# A nanobody against a PqqD family chaperone

An aspartate stands out on this target's surface, a negative charge at the start of a largely hydrophobic stretch of strand, near a helix. The target is a PqqD family peptide modification chaperone from Alphaproteobacteria, possibly one domain of the full protein, and the binder is a 122-residue nanobody.

Target sequence: MTEFFSFVSKAEKIRCRPEEAGNHLLYNPRTDLLHIVDLRGKQIFDLCDGRAIDDVVREGCALFEGTASTVAAQQVLDFLCALKRRDLVVMR

Starting nanobody: QVQLQESGGGLVQAGGSLRLSCAVSGSISSFNRMGWYRQAPGKQREFVASIFGSDWTFYRDSVKGRFTISRDNAKNTVYLQMNSLKPEDTAVYYCNARGYLRLTSPSPLEYWGQGTQVTVSS

Co-folded model of the target and the binder:
């Protein structure tokens, strides 16, 4: 069985700048890649402060008005995995 | 279709300066990031500098304070001013353009120039 990560933090030295329509740019200097996220994505990224992943999922689900809670939870988890794949967060 | 053409490379003595230019043709409107990479023989291509818009810049630590990236949108040109050059700066320098990357996309839309040789003699 694959071990689950329990906690998530922003990776070191990630730079952020607001953009139009609530979008934000996340720059990773280690990869030289510039990512664009919408406001919800920025809000989920801001929750990644070392807290438990379960807490990020619970609080992130509140950002999905009109969405079934199991669908919202999976979308938060998928987004956290995408952040990890891009080295924008670290999980432990 | 976007084409990038570097110029300004050459041979220079240690301590000297060079200014690289990257002329951009075609449509640039889909690119928010311009940058420079370099590759010495037998080594991996490495990041040198990036500029987003006019003033959001990032540098490799070993060149910070010596190199300056800038951008003239009216001329569709990106510059790399290289001062206090050292023999370890010897490489082919490549201009690179990238657009935004949505988090789930497999790769960014990007283009590379053909490169310009910089040789710093001791």

Every structure and every effect on binding here comes from a structure prediction model's assessment of the interface, and none is measured. Numbering runs sequentially along each chain and follows no antibody scheme. Each variant is built on the running best and compared with it. At first that is the starting nanobody, which the model cannot place reliably on the target.

## The CDR2 and CDR3 loops

L103D, in the binder's CDR3, is computed to be unfavorable. It exchanges a hydrophobic side chain for a charged one, which would be costly to bury, but neither version docks convincingly, so no contact accounts for the result.

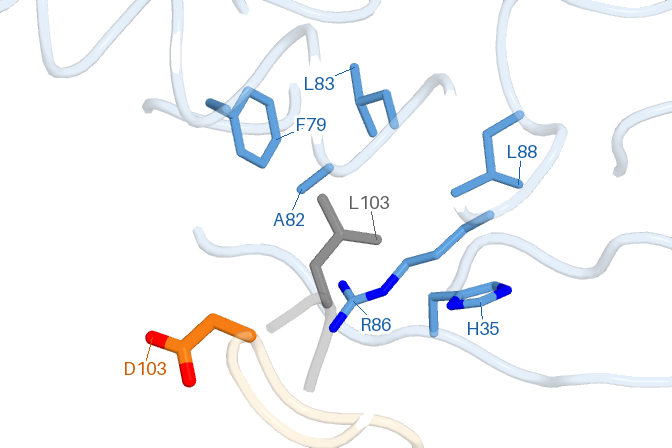
L103D is shown with target H35, F79, A82, L83, R86 and L88, the old side chain in gray, the new one in orange and the target's residues in blue. Dashes in these pictures mark polar contacts in a single prediction; a bond that most other predictions lack is treated as absent in the text.

R102Y leaves computed binding about where it was and is not kept. An aromatic ring replaces a positive charge in CDR3, and the nanobody's position stays uncertain.

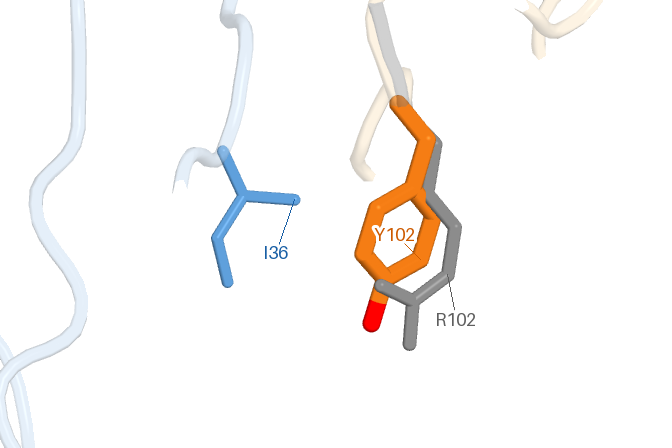
R102Y is shown beside target I36.

W56F, in CDR2, is predicted to destabilize the complex. Phenylalanine offers less surface than tryptophan and lacks its ring NH, though without a trustworthy pose it is unclear whether either matters.

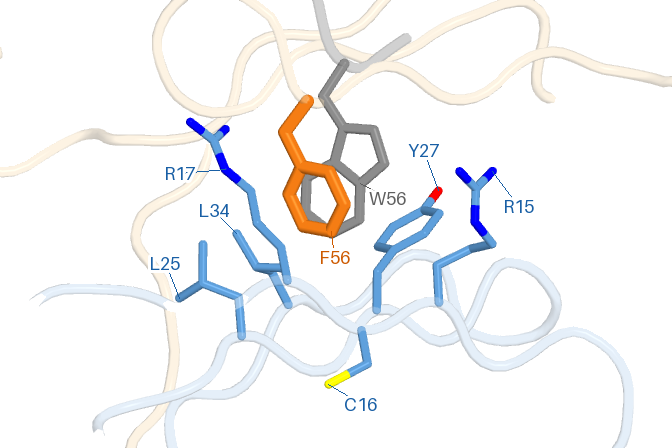
W56F is shown among target R15, C16, R17, L25, Y27 and L34.

With S50N, also in CDR2, computed binding goes down. A small hydroxyl becomes a bulkier amide, and again there are no dependable contacts to explain the loss.

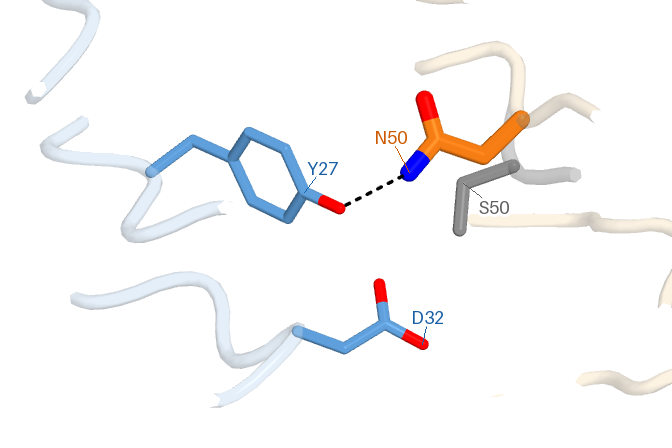
S50N is shown with target Y27 and D32.

Y100N/P108G is computed to be roughly neutral and is set aside. It removes an aromatic ring and a backbone constraint from CDR3. With the binder still unplaced, this says little about what either position needs.

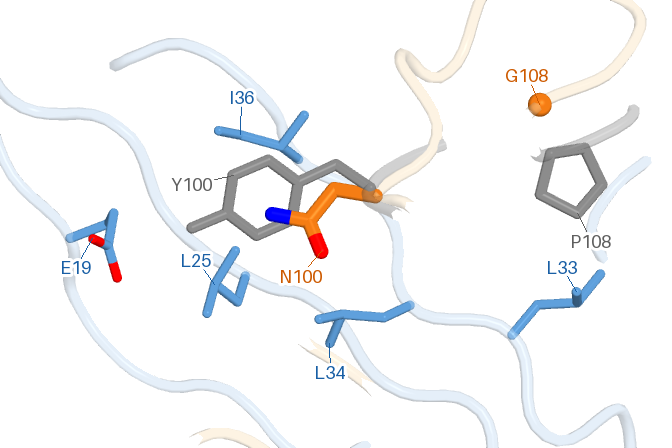
Y100N/P108G is shown with target E19, L25, L33, L34 and I36.

## The CDR1 loop

R33Y is computed to be unfavorable. This CDR1 position loses its positive charge and gains a rigid ring, and no definite binding mode emerges. The starting sequence remains the running best.

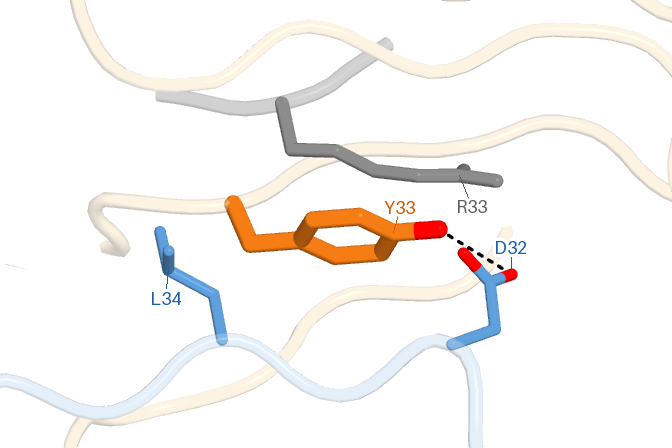
R33Y is shown with target D32 and L34.

R33K is predicted to stabilize the complex greatly and becomes the running best. Where arginine gives no reliable placement, the binder's K33 forms a salt bridge with target D32, hydrogen bonds to that residue's backbone and lies against both D32 and target L34.

Charge alone cannot be the reason, since arginine is also positive. Lysine's compact ammonium tip may fit beside the aspartate better than a broad guanidinium group or a tyrosine ring, while its hydrocarbon stem suits the leucine.

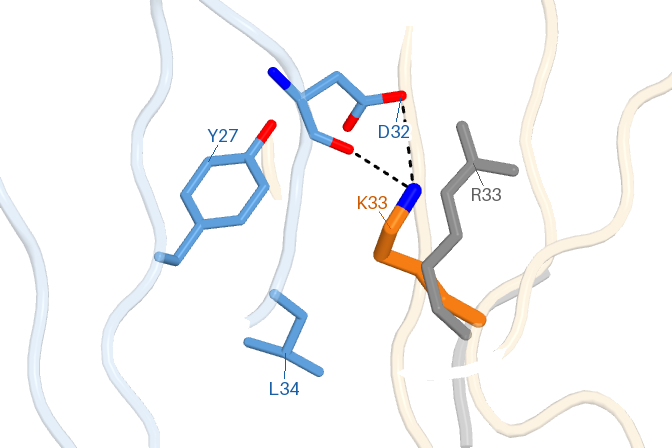
R33K is shown with target Y27, D32 and L34.

## The middle of CDR3

With L101I/L103V, computed binding goes up, and both mutations are carried forward. The binder's L101 makes backbone-to-backbone hydrogen bonds with target L34 and I36, as a paired strand would, and rests against target H35. I101 keeps all of this and also reaches target L33 and R86.

The binder's L103 sits among target H35, V37, F79, A82, L83 and R86, where strand meets helix. The smaller V103 stops packing against R86 but retains the other contacts and its backbone hydrogen bond to R86. This largely hydrophobic setting may, in hindsight, explain the result with L103D.

Elsewhere, binder R102 meets target I36, binder T104 meets target F79, and binder S107 hydrogen bonds to target R86. Binder W56 leaves target L34, and binder R98 loses its bonds to target D32. Both new residues are beta-branched and may favor an extended CDR3 backbone, but neither can be credited alone.

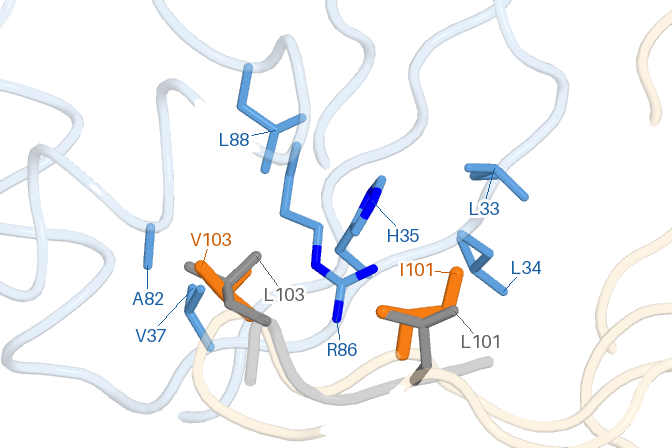
L101I/L103V is shown with target L33, L34, H35, V37, A82, R86 and L88.

## CDR2 and the start of CDR3

F58Q is computed to be strongly unfavorable and is dropped. The binder's F58, in CDR2, lies against target R15 and Y27, and with glutamine there the model can no longer place the nanobody with confidence. A flat ring suits both an arginine and a tyrosine, and a flexible, polar amide probably cannot supply the same surface.

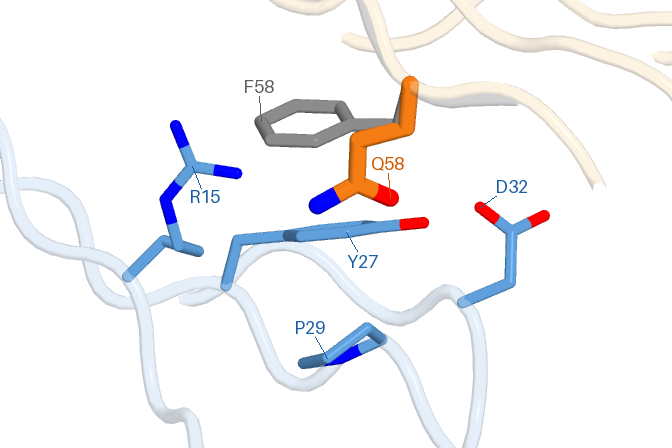
F58Q, laid onto the earlier design's pose, is shown with target R15, Y27, P29 and D32.

D55T/Y100W is predicted to destabilize the complex severely and is also discarded. The binder's D55 forms a salt bridge with target R17, whereas T55 has no steady partner. W100 touches the same target residues as Y100, namely L25, L34 and I36, so the larger ring finds nothing new.

Binder Y37, W56 and R98 gain contacts around target D32 and L34, while binder R102 and S107 lose theirs with target I36 and R86. The broken salt bridge is a plausible cause, but the bulk of tryptophan could also contribute.

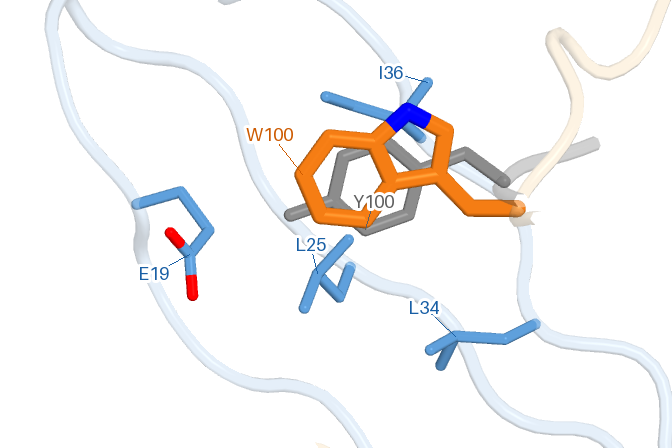
Y100W is shown with target E19, L25, L34 and I36.

Y100V is computed to be favorable and joins the running best. Valine gives up tyrosine's contact with target L25, keeps L34 and I36, and adds H35, so it sits wholly on the strand that CDR3 pairs with.

Binder W56 returns to target L34, the backbone of binder T57 hydrogen bonds to target R15, and binder R98 regains its salt bridge with target D32. Binder I101, R102 and T104 lose packing against target L33, I36 and F79, respectively. A compact hydrophobic residue at position 100 may leave CDR2 more room to settle.

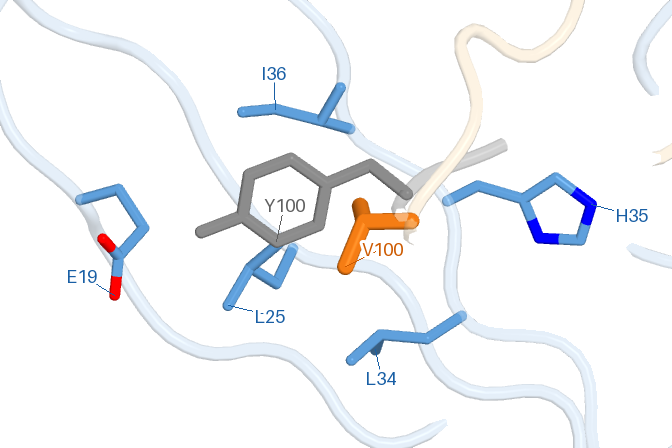
Y100V is shown with target E19, L25, L34, H35 and I36.

R98K is predicted to stabilize the complex and is kept. The binder's R98 makes a salt bridge with target D32 and a hydrogen bond to its backbone. K98 preserves the salt bridge and trades the hydrogen bond for packing against target L33. Binder P108 also reaches that leucine, while binder V103 slips off target V37. As at position 33, the slimmer cation seems to suit an aspartate with hydrophobic neighbors.

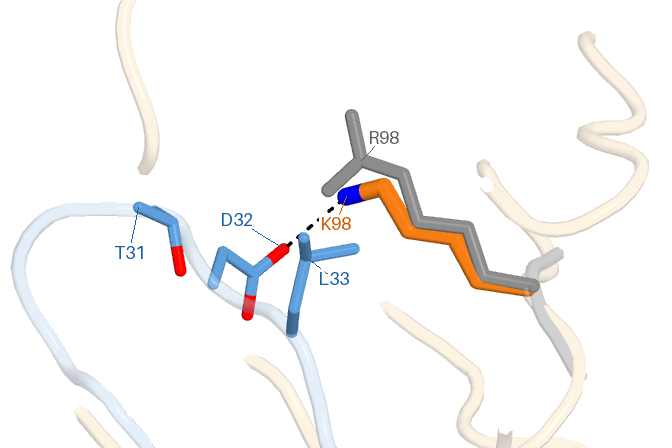
R98K is shown with target T31, D32 and L33.

## CDR3 and the CDR2 aromatics

With R102I, computed binding goes down, so arginine stays. The binder's R102 only grazes target I36, and isoleucine brushes I36 and R86 just as lightly. Binder I101 and V103 actually gain packing, against target R86 and V37, so the contacts do not explain the decline.

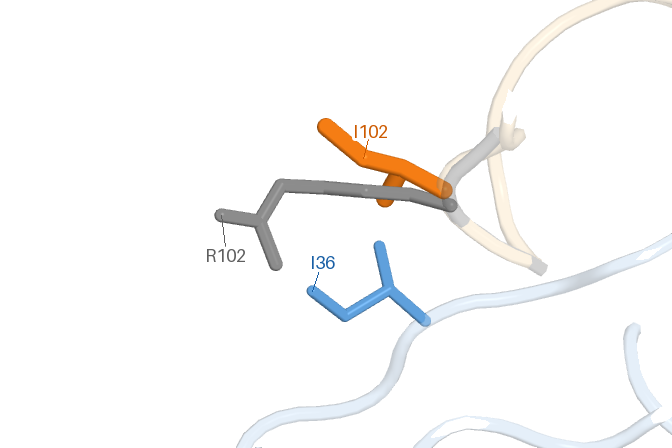
R102I is shown beside target I36.

F52Y/R102I is computed to be unfavorable and is not adopted. The binder's Y52 covers target L25 and L34 just as F52 does, with no hydrogen bond to the target from the added hydroxyl, and I102 again makes only glancing contact. Binder Y37, I101 and V103 gain packing against target D32, L33 and V37, while binder P108 leaves target L33. Since R102I is unfavorable by itself, the tyrosine cannot be blamed, though it does not rescue the variant.

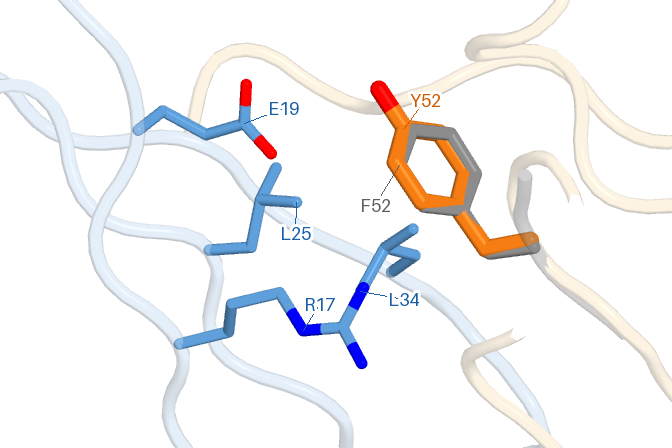
F52Y is shown with target R17, E19, L25 and L34.

F58L/T104G sends computed binding sharply down, leaving the running best unchanged. The binder's L58 still touches target Y27 but loses R15. Position 104 only skims target A82, whether threonine or glycine. Binder I101 and V103 gain some packing, but binder P108 leaves target L33, and two hydrogen bonds disappear: binder K33 to the backbone of target D32, and the backbone of binder V103 to target R86.

Taken with F58Q, this suggests that position 58 needs a ring as well as hydrophobicity. Glycine may also loosen CDR3, and the two effects cannot be separated.

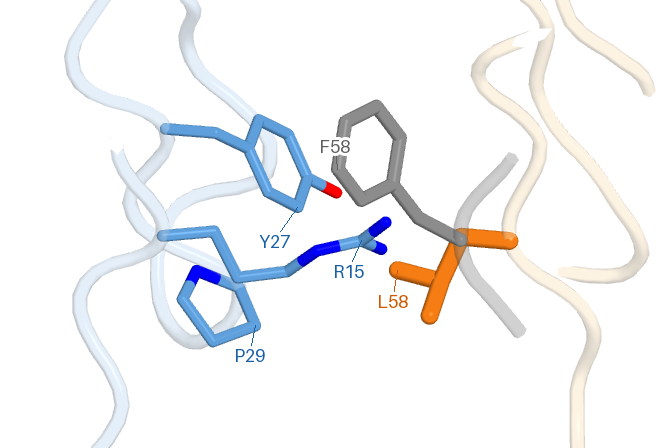
F58L is shown with target R15, Y27 and P29.

F52V/P106I is predicted to be highly destabilizing, and neither mutation is kept. The binder's V52 touches target L34 but falls short of L25, whereas phenylalanine spans both. I106 retains proline's backbone hydrogen bond to target R86. Binder W56 shifts from target L34 to Y27, binder S50 hydrogen bonds to that tyrosine, and binder K33 loses its bond to the backbone of target D32. Thinner coverage of the leucines, the loss of proline's rigidity, or both could be responsible.

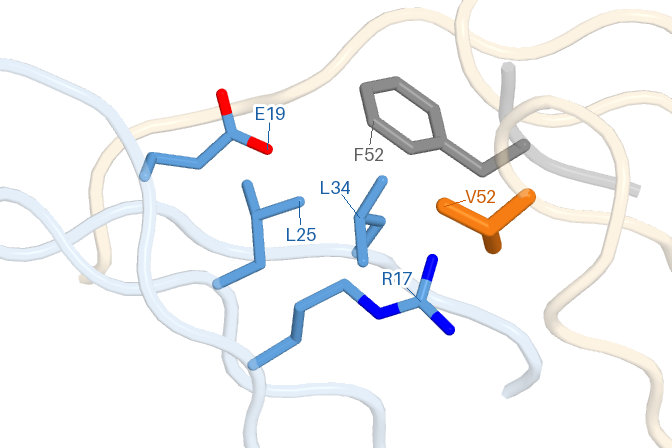
F52V is shown with target R17, E19, L25 and L34.

## What the target wants

The best design overall is R33K/R98K/Y100V/L101I/L103V. Its computed binding is far above that of the start, and its interface is predicted with confidence.

Final nanobody: QVQLQESGGGLVQAGGSLRLSCAVSGSISSFNKMGWYRQAPGKQREFVASIFGSDWTFYRDSVKGRFTISRDNAKNTVYLQMNSLKPEDTAVYYCNAKGVIRVTSPSPLEYWGQGTQVTVSS

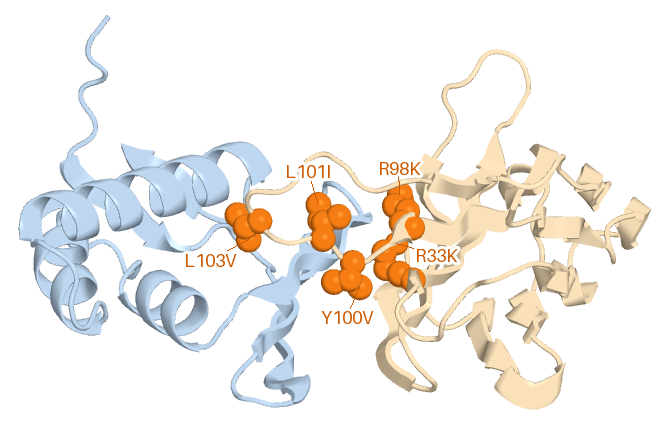
The whole final complex is shown with the target in pale blue, the binder in pale orange and the side chains that differ from the start as orange spheres.

The predictions favor lysines at binder positions 33 and 98, each forming a salt bridge with target D32 and resting on a neighboring leucine. Binder Y37 and S50 add hydrogen bonds to the same aspartate, and binder F47 lies against it.

In CDR3, they favor compact, branched hydrophobic residues. Binder V100 covers target L34, H35 and I36, binder I101 pairs with that strand's backbone, and binder V103 sits among target H35, A82, L83 and L88. The backbone of binder V103, S105 and P106 hydrogen bonds to target R86.

In CDR2, they favor keeping the aromatics: binder F52 over target L25 and L34, binder W56 across those leucines and target R15 to R17, and binder F58 against target R15 and Y27. Binder D55 supplies a negative partner for target R17.

The clearest things to avoid are arginine or tyrosine at binder position 33 and glutamine at 58, followed by isoleucine at 102. Aspartate at 103, phenylalanine at 56 and asparagine at 50 are disfavored too, though only in designs without a reliable pose. The cautions against shrinking F52, neutralizing D55 or enlarging position 100 rest on paired mutations and are less certain.